EPIC2B is a cystatin-like cysteine protease inhibitor from the oomycete family Peronosporaceae. The site considered here spans several strands and their neighboring loops, and the binder is an antibody Fv. Every structure and binding outcome below is computed, and none is measured.

Target: MSFLRPTLALLAVTALVTTSAQLNGYSKKEVTPEDTELLQKAQSNVSAYNSDVTSRICYLKVDSLETQVVSGENYKFHVSGCSVNSDKELGGCANQNCESSKYDIVIYSQSWTNTLKVTSITPAN

Starting antibody: VH: QVQLVQSGAEVKKPGSSVKVSCKASGYSLIRYDPHWVRQAPGQGLEWIGVIIAVVDDPAYNQKFKGRATITADKSTSTAYMELSSLRSEDTAVYYCARSPSNRGGPPLILDVWGQGTLVTVSS VL: QIQLTQSPSSLSASVGDRVTITCSASSSVSYMYWYQQKPGKAPKAWIYKTSNLISGVPSRFSGSGSGTDYTLTISSLQPEDFATYYCQQNSDSTWTFGGGTKVEIK

The predicted pose of the binder on its target:
């Protein structure tokens, strides 16, 4: 059985370019179930919010995700969501018919210390 | 060149406080967590605590909770450790050191150390 | 918090000898970390995650162990290996160091 020839040599080259080229910048990332669990765990829990984060939203939909390597990892979720008036309404929107806007939610994660913080929630276009 | 440069030696009286600075150069403070470790003369190493500078989140060895305060100023790339209610047994060399992220190097080890700051507490 | 006991506290050995330093934890830890410190200098990172050498550490050094019992081994002691070696753990989110093992060449 002959397997395909030196096509395997190309695999190593493609994997290196995307991660090293970002140099503390954000890179686009496919949203996984683990990422949406991280979003829900952090964004629904007001005790995870930095004190300067005053926006309160619920999210309807995760539109995209970017990540940035720091001493842990920053997750920038681009979401469609709605402003809410209560910390009990954080997380996924109970009212699916709310008037939605775009928001960027930044979450810091350092898994080896169990650190999870919502560091920014800002309107987006 | 990556380095950590600490403030100079200090002589303090019992009951006072000391604040040691640690300036990072050659890297971004948001990429590495600053730690503080001390070493009394002729003795071993003792961990005081760490700060996750990205999110301003300090953690302390329980022995130093209530006396130690670890802060960071990202704009000057400088970490600080303040120790209050000093006693003679606090006489030590105080080191800052950094631990890399899981993706920026071998995490959970102190890979770069400052030169140390001697703090002498005497009456 | 987890206490680390290093053994021996000091040793004297000849160039070329095999040297083994032990580190015992008061309860199970996931990994052990090692530092080398020479007199008057800050410690240097040496071994991470039990068995991985920091870049630039000579291959005569090795680390091993699991659970509560860990070792650092120098397969053929050299004059530049005179130093104090510290083990360190952070499995319970409090970082603790062993008391150190002073290695003398003679």
């Amino acid at each position: 059985m002959s397997f395909l020839r030196p096509t395997l040599a190309l695999l190593a080259v493609t994997a290196l370019v995307t991660t090293s080229a970002q140099l503390n910048g954000y890179s686009k990332k496919e949203v996984t179930p683990e990422d949406t669990e991280l979003l829900q765990k952090a964004q629904s829990n007001v005790s995870a919010y930095n004190s300067d984060v005053t926006s309160r939203i619920c999210y309807l939909k995760v539109d995209s995700l970017e990540t940035q390597v720091v001493s842990g990892e920053n997750y920038k979720f681009h979401v469609s969501g709605c402003s809410v008036n209560s910390d009990k309404e954080l997380g996924g929107c109970a009212n699916q018919n709310c008037e939605s806007s775009k928001y960027d939610i930044v979450i810091y994660s350092q898994s080896w210390t169990n650190t999870l913080k919502v560091t920014s929630i800002t309107p987006a276009n | 060149q990556v380095q950590l440069v600490q403030s100079g030696a200090e002589v303090k009286k019992p009951g006072s406080s000391v604040k040691v600075s640690c300036k990072a150069s050659g890297y971004s403070l948001i990429r590495y967590d600053p730690h503080w470790v001390r070493q009394a003369p002729g003795q071993g190493l003792e961990w005081i605590g760490v700060i996750i500078a990205v999110v301003d989140d300090p953690a302390y060895n329980q022995k130093f909770k209530g006396r130690a305060t670890i802060t960071a100023d990202k704009s000057t790339s400088t970490a600080y450790m303040e120790l209050s209610s000093l006693r003679s047994e606090d006489t030590a060399v105080y080191y800052c050191a950094r631990s890399p992220s899981n993706r920026g190097g071998p995490p959970l080890i102190l890979d770069v150390w400052g030169q140390g700051t001697l703090v002498t507490v005497s009456s | 918090q987890i206490q680390l006991t290093q053994s021996p506290s000091s040793l004297s050995a000849s160039v070329g000898d095999r040297v083994t330093i032990t580190c015992s934890a008061s309860s199970s830890v996931s990994y052990m970390y090692w530092y080398q410190q020479k007199p008057g200098k800050a410690p240097k990172a040496w071994i991470y995650k039990t068995s991985n050498l920091i870049s630039g550490v000579p291959s005569r050094f090795s680390g091993s162990g699991s659970g509560t019992d860990y070792t650092l081994t120098i397969s053929s002691l050299q004059p530049e290996d005179f130093a104090t070696y510290y083990c360190q753990q952070n499995s319970d989110s409090t970082w603790t160091f062993g008391g150190g093992t002073k290695v003398e060449i003679k």

HC and LC mark the antibody's heavy and light chains, each numbered sequentially; residues without either prefix are the target's. Initially, the HC loop CDR-H1 meets Val70, Ser71 and Gln110, CDR-H2 covers the strands around Tyr108, and CDR-H3 reaches Val69, Ser71, Glu73 and Trp112.

Problem: Up, down, or flat: predicted binding after HC Asp57→Glu?

Solution: Down. HC Asp57 in CDR-H2 rests against Lys117, whereas the glutamate design cannot be placed reliably on the target. Since the charge is unchanged, the extra length may be the difficulty. The starting antibody remains the current lead.

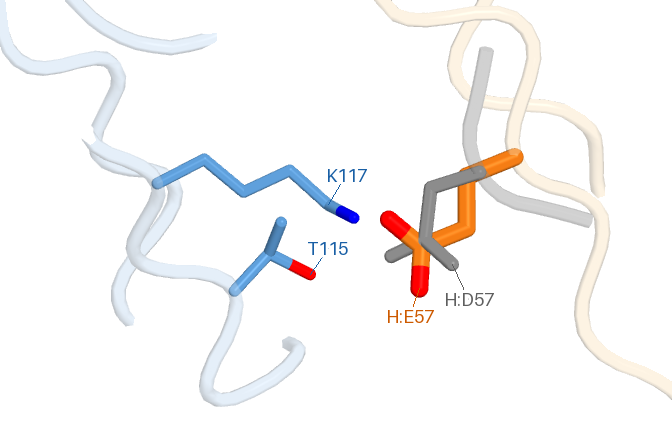
HC Asp57→Glu beside Thr115 and Lys117, with the old side chain gray, the new one orange and target residues blue. Dashes in these pictures mark polar contacts in a single prediction; a bond that most other predictions lack is treated as absent in the text.

Problem: Assess whether HC Gly104→Gln/LC Asn90→Tyr damages predicted binding to the target.

Solution: It doesn't; predicted binding improves greatly. Neither original residue makes a steady contact. Now LC Tyr90 in CDR-L3 lies against Thr113, while HC Gln104 in CDR-H3 just grazes Val69. The aromatic ring plausibly spans a gap that asparagine cannot, though this design alone cannot divide the credit. Both mutations enter the current lead.

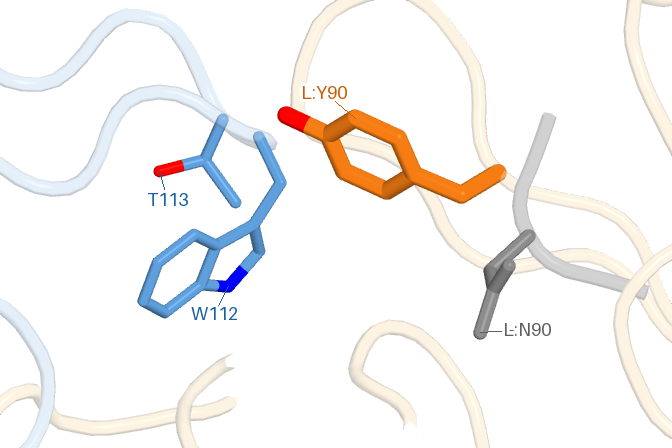
LC Asn90→Tyr with target Trp112 and Thr113.

Problem: Does modelled binding survive HC Asp33→Gly intact?

Solution: No, it weakens sharply. HC Asp33 in CDR-H1 hydrogen-bonds to Ser71 and Gln110. Glycine has no side chain to accept those bonds, and no dependable pose emerges, suggesting that the aspartate anchors the antibody. The mutation is dropped.

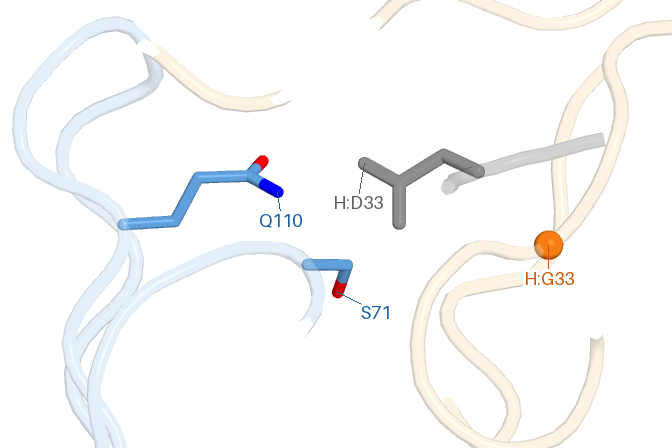
HC Asp33→Gly near Ser71 and Gln110, overlaid on the earlier design's pose.

Problem: Up, down, or flat: computed binding after HC Arg31→Met?

Solution: Up. HC Arg31 in CDR-H1 only brushes Val69, Val70 and Ser71, while methionine settles against Leu23, Val69 and Val70. A flexible nonpolar side chain probably suits this hydrophobic patch better than a charged one. This design becomes the current lead.

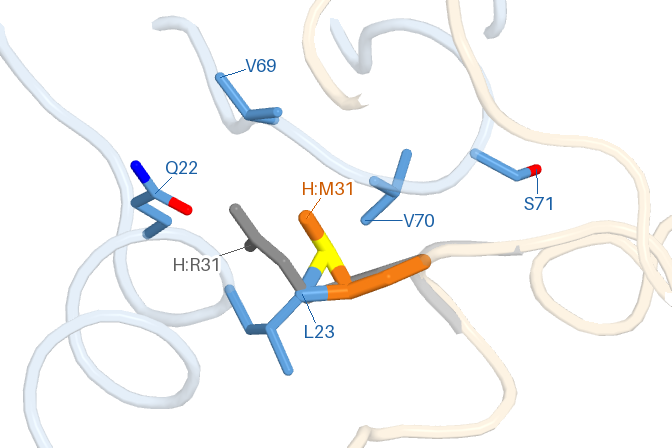
HC Arg31→Met among Leu23, Val69, Val70 and Ser71, with the old binder overlaid on the new pose.

Problem: Assess whether HC Asn102→Glu damages predicted binding.

Solution: It doesn't; predicted binding is stable. Both residues lean on Trp112 from CDR-H3, so this contact seems to tolerate added length and negative charge. With no clear gain, the current lead keeps asparagine.

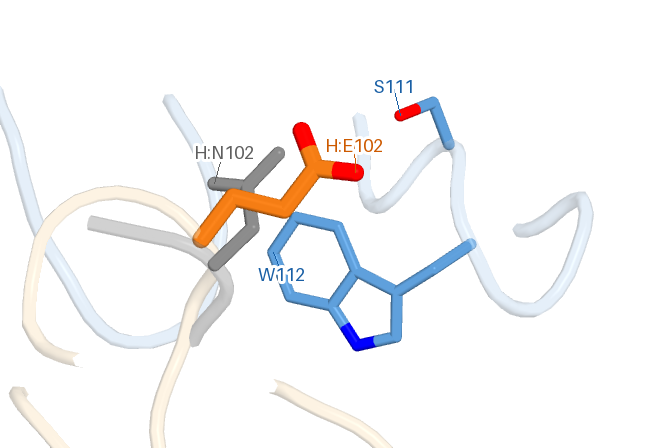
HC Asn102→Glu beside target Ser111 and Trp112.

Problem: Is binding expected to survive HC Ser28→Arg intact?

Solution: Yes, essentially intact. Neither serine nor arginine at this CDR-H1 position holds a contact with the target, which likely explains the indifference. The mutation is not kept.

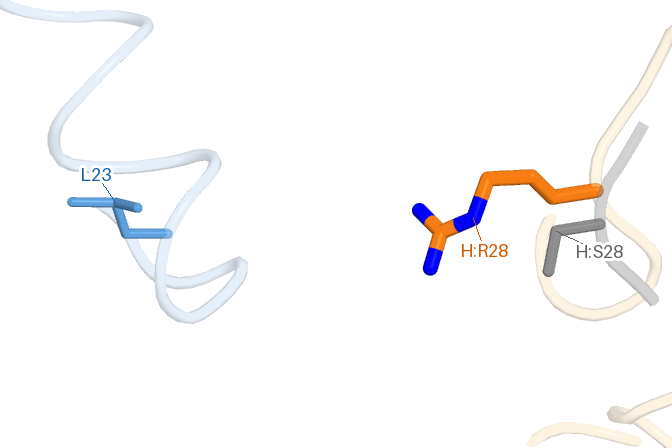
HC Ser28→Arg, shown with target Leu23.

Problem: Up, down, or flat: predicted binding after HC Asp33→Arg?

Solution: Down, by a wide margin. The compact hydrogen-bond acceptor serving Ser71 and Gln110 becomes a long, positive donor, and the antibody's placement turns uncertain. Both size and chemistry may be mismatched. HC Asp33 stays.

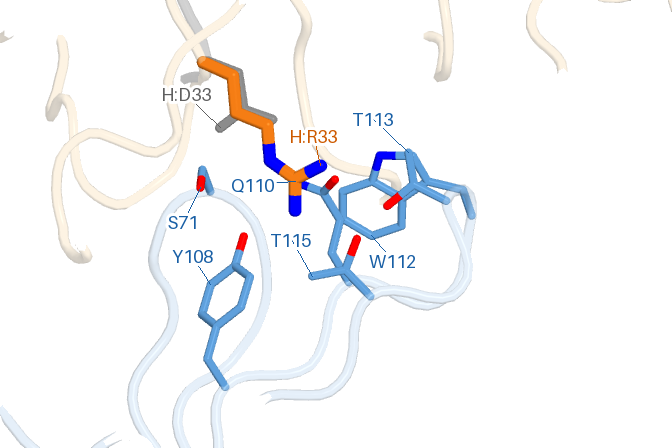
HC Asp33→Arg overlaid on the earlier pose, amid target residues including Ser71, Tyr108, Gln110 and Trp112.

Problem: Assess whether LC Tyr90→Thr damages modelled binding.

Solution: It does; modelled binding suffers badly. Threonine loses the tyrosine's contact with Thr113. Elsewhere, HC Ile52 gains contact with Thr115 and HC Val55 leaves Thr119. This single mutation supports the tyrosine's importance in the earlier pair, probably through its reach, and the current lead retains it.

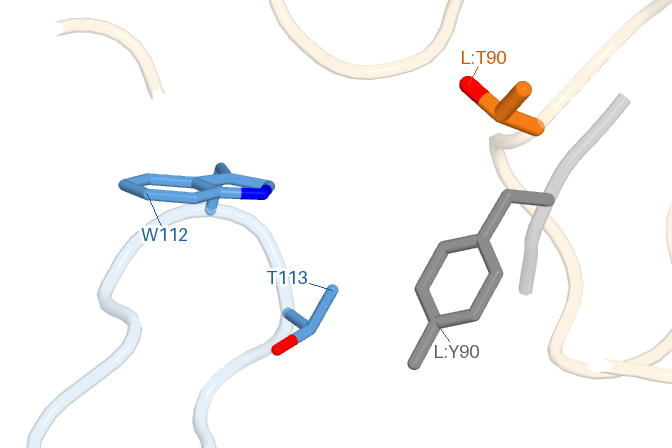
LC Tyr90→Thr with target Trp112 and Thr113.

Problem: Does predicted binding survive HC Ser101→Gly intact?

Solution: Yes, and it improves. HC Ser101 in CDR-H3 presses against Ser71 and Trp112, which glycine only skims. Reduced contact does not explain the gain; perhaps glycine relieves crowding or lets the loop bend more comfortably. HC Gly101 joins the current lead.

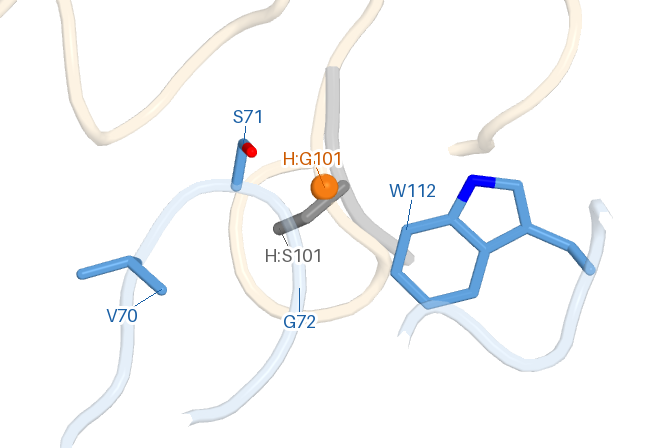
HC Ser101→Gly near Val70, Ser71, Gly72 and Trp112.

Problem: Up, down, or flat: computed binding after HC Asn102→Glu, now alongside HC Gly101?

Solution: Flat. Either side chain still rests on Trp112, so the neighboring glycine does not appear to alter this position's tolerance. The current lead is unchanged.

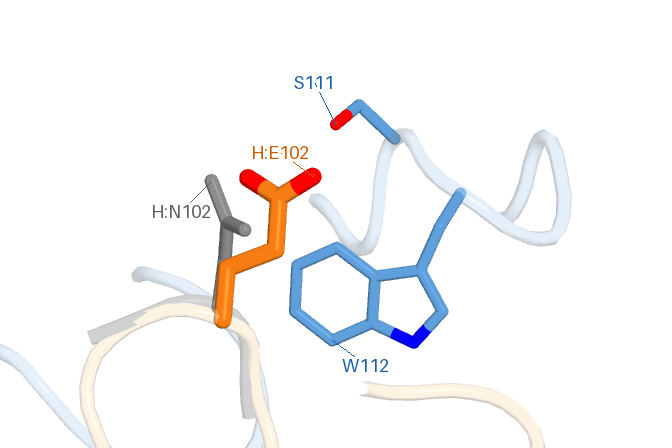
HC Asn102→Glu with Ser111 and Trp112 of the target.

Problem: Assess whether HC Gly101→Trp damages predicted binding.

Solution: It does; predicted binding falls steeply. Where glycine lightly touches Ser71 and Trp112, tryptophan lies against Val69, and the antibody shifts. HC Ile52 picks up Gln110 and HC Val55 picks up Lys117, but HC Asn102 and HC Pro107 lose Trp112, and LC Tyr90 loses Thr113. The bulky ring seems to pry the antibody from that target loop. Glycine stays.

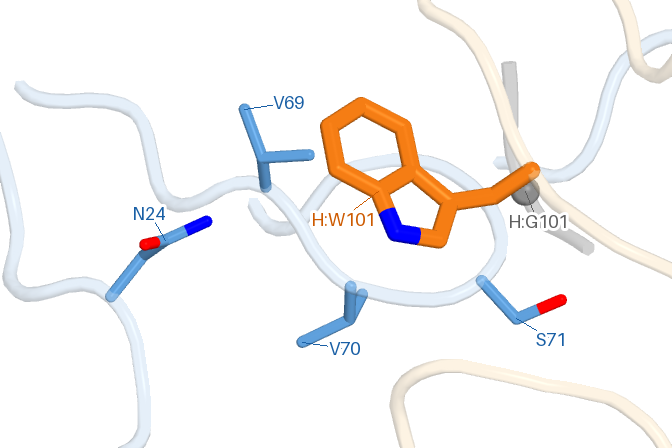
HC Gly101→Trp near Asn24, Val69, Val70 and Ser71, with the old binder overlaid on the new pose.

Problem: Does modelled binding survive HC Asn102→Asp intact?

Solution: Yes, it is about the same. Aspartate resembles asparagine in shape and preserves the contact with Trp112, again suggesting that negative charge matters little here. The mutation is not carried forward.

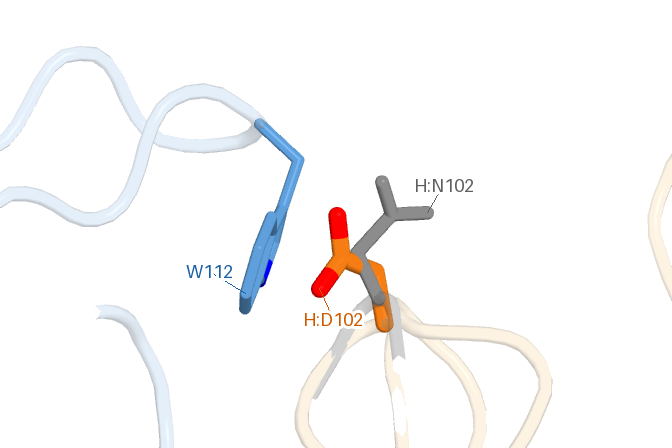
HC Asn102→Asp beside target Trp112.

Problem: Up, down, or flat: predicted binding after HC Asp33→Thr?

Solution: Down. The hydrogen bonds to Ser71 and Gln110 give way to glancing contact. The loss is milder than with glycine or arginine, but a hydroxyl apparently cannot stand in for the carboxylate. The current lead keeps aspartate.

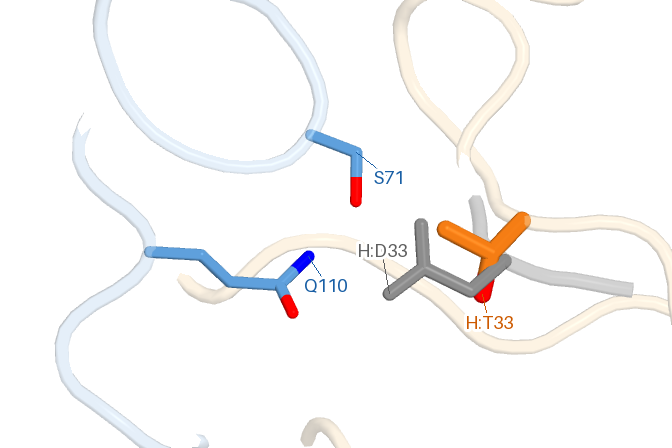
HC Asp33→Thr with target Ser71 and Gln110.

Problem: Assess whether HC Arg103→Tyr/HC Pro107→Ile damages computed binding.

Solution: It does; computed binding suffers. In CDR-H3, HC Arg103 lies against Val69 and HC Pro107 against Trp112. Both replacements contact Trp112, and the pose moves. Giving up Val69 or losing proline's rigidity could be responsible, but neither mutation is tested alone. Both are dropped.

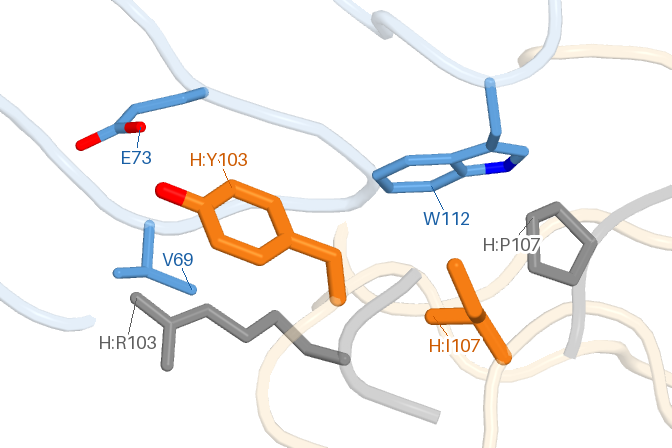
HC Arg103→Tyr/HC Pro107→Ile with Val69, Glu73 and Trp112.

Problem: Does predicted binding survive HC Gly101→Tyr/HC Asn102→Phe intact?

Solution: No, it weakens greatly. HC Tyr101 replaces glycine's light touch with packing against Val69, Ser71, Gly72 and Trp112, while HC Phe102 loses asparagine's hold on Trp112. The antibody shifts, separating HC Asp57 from Lys117 and LC Tyr90 from Thr113. The resemblance to the tryptophan design points to crowding at HC position 101, although phenylalanine may contribute. Neither mutation is kept.

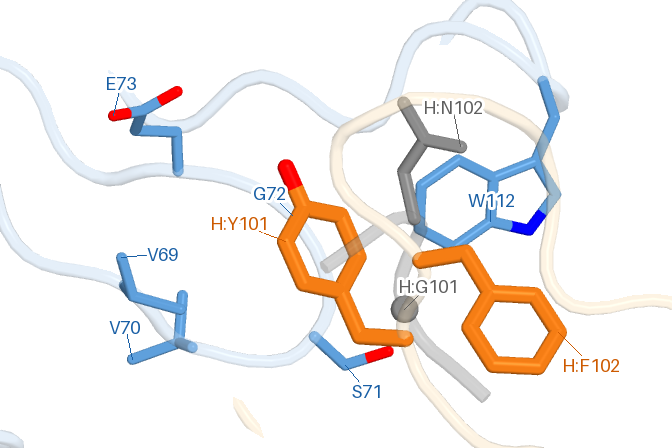
HC Gly101→Tyr/HC Asn102→Phe beside target Val69 through Glu73 and Trp112.

The best design overall carries HC Arg31→Met/HC Ser101→Gly/HC Gly104→Gln/LC Asn90→Tyr. It is predicted to bind far better than the starting antibody, and its interface is modelled with confidence.

Its sequence: VH: QVQLVQSGAEVKKPGSSVKVSCKASGYSLIMYDPHWVRQAPGQGLEWIGVIIAVVDDPAYNQKFKGRATITADKSTSTAYMELSSLRSEDTAVYYCARSPGNRQGPPLILDVWGQGTLVTVSS VL: QIQLTQSPSSLSASVGDRVTITCSASSSVSYMYWYQQKPGKAPKAWIYKTSNLISGVPSRFSGSGSGTDYTLTISSLQPEDFATYYCQQYSDSTWTFGGGTKVEIK

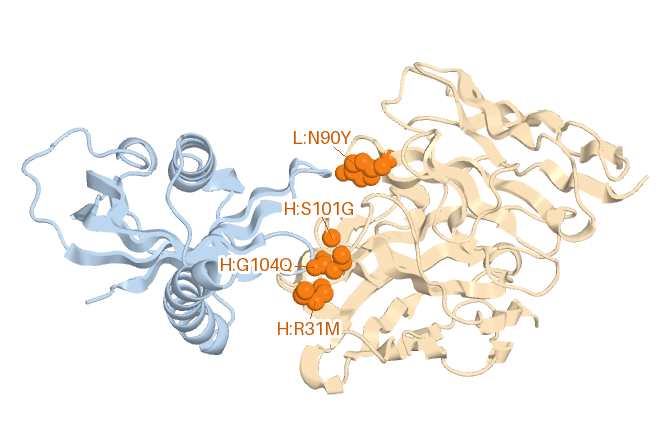
The whole final complex, with the target pale blue, the antibody pale orange and side chains that differ from the start as orange spheres.

Against this target, the predictions favor a polar anchor surrounded by close packing. The anchor is HC Asp33, hydrogen-bonded to Ser71 and Gln110. Around it, they favor a nonpolar HC Met31 against Val69 and Val70, an aromatic LC Tyr90 reaching Thr113, and the short acid HC Asp57, which forms a salt bridge with Lys117 in the best design.

HC Ile30 adds packing on Val70 and a backbone hydrogen bond with Ser71, while HC Ile52, HC Val54 and HC Val55 cover Tyr108, though no alternatives are tested at these positions. In CDR-H3, HC Arg103 meets Val69, and HC Asn102, HC Pro107 and HC Leu108 gather around Trp112. Glycine is preferred at HC position 101, while HC position 102 accepts asparagine, aspartate or glutamate.

The predictions argue against replacing HC Asp33, lengthening HC Asp57, shrinking LC Tyr90, or putting a large ring at HC position 101, where new local contacts come with a shifted pose and losses elsewhere.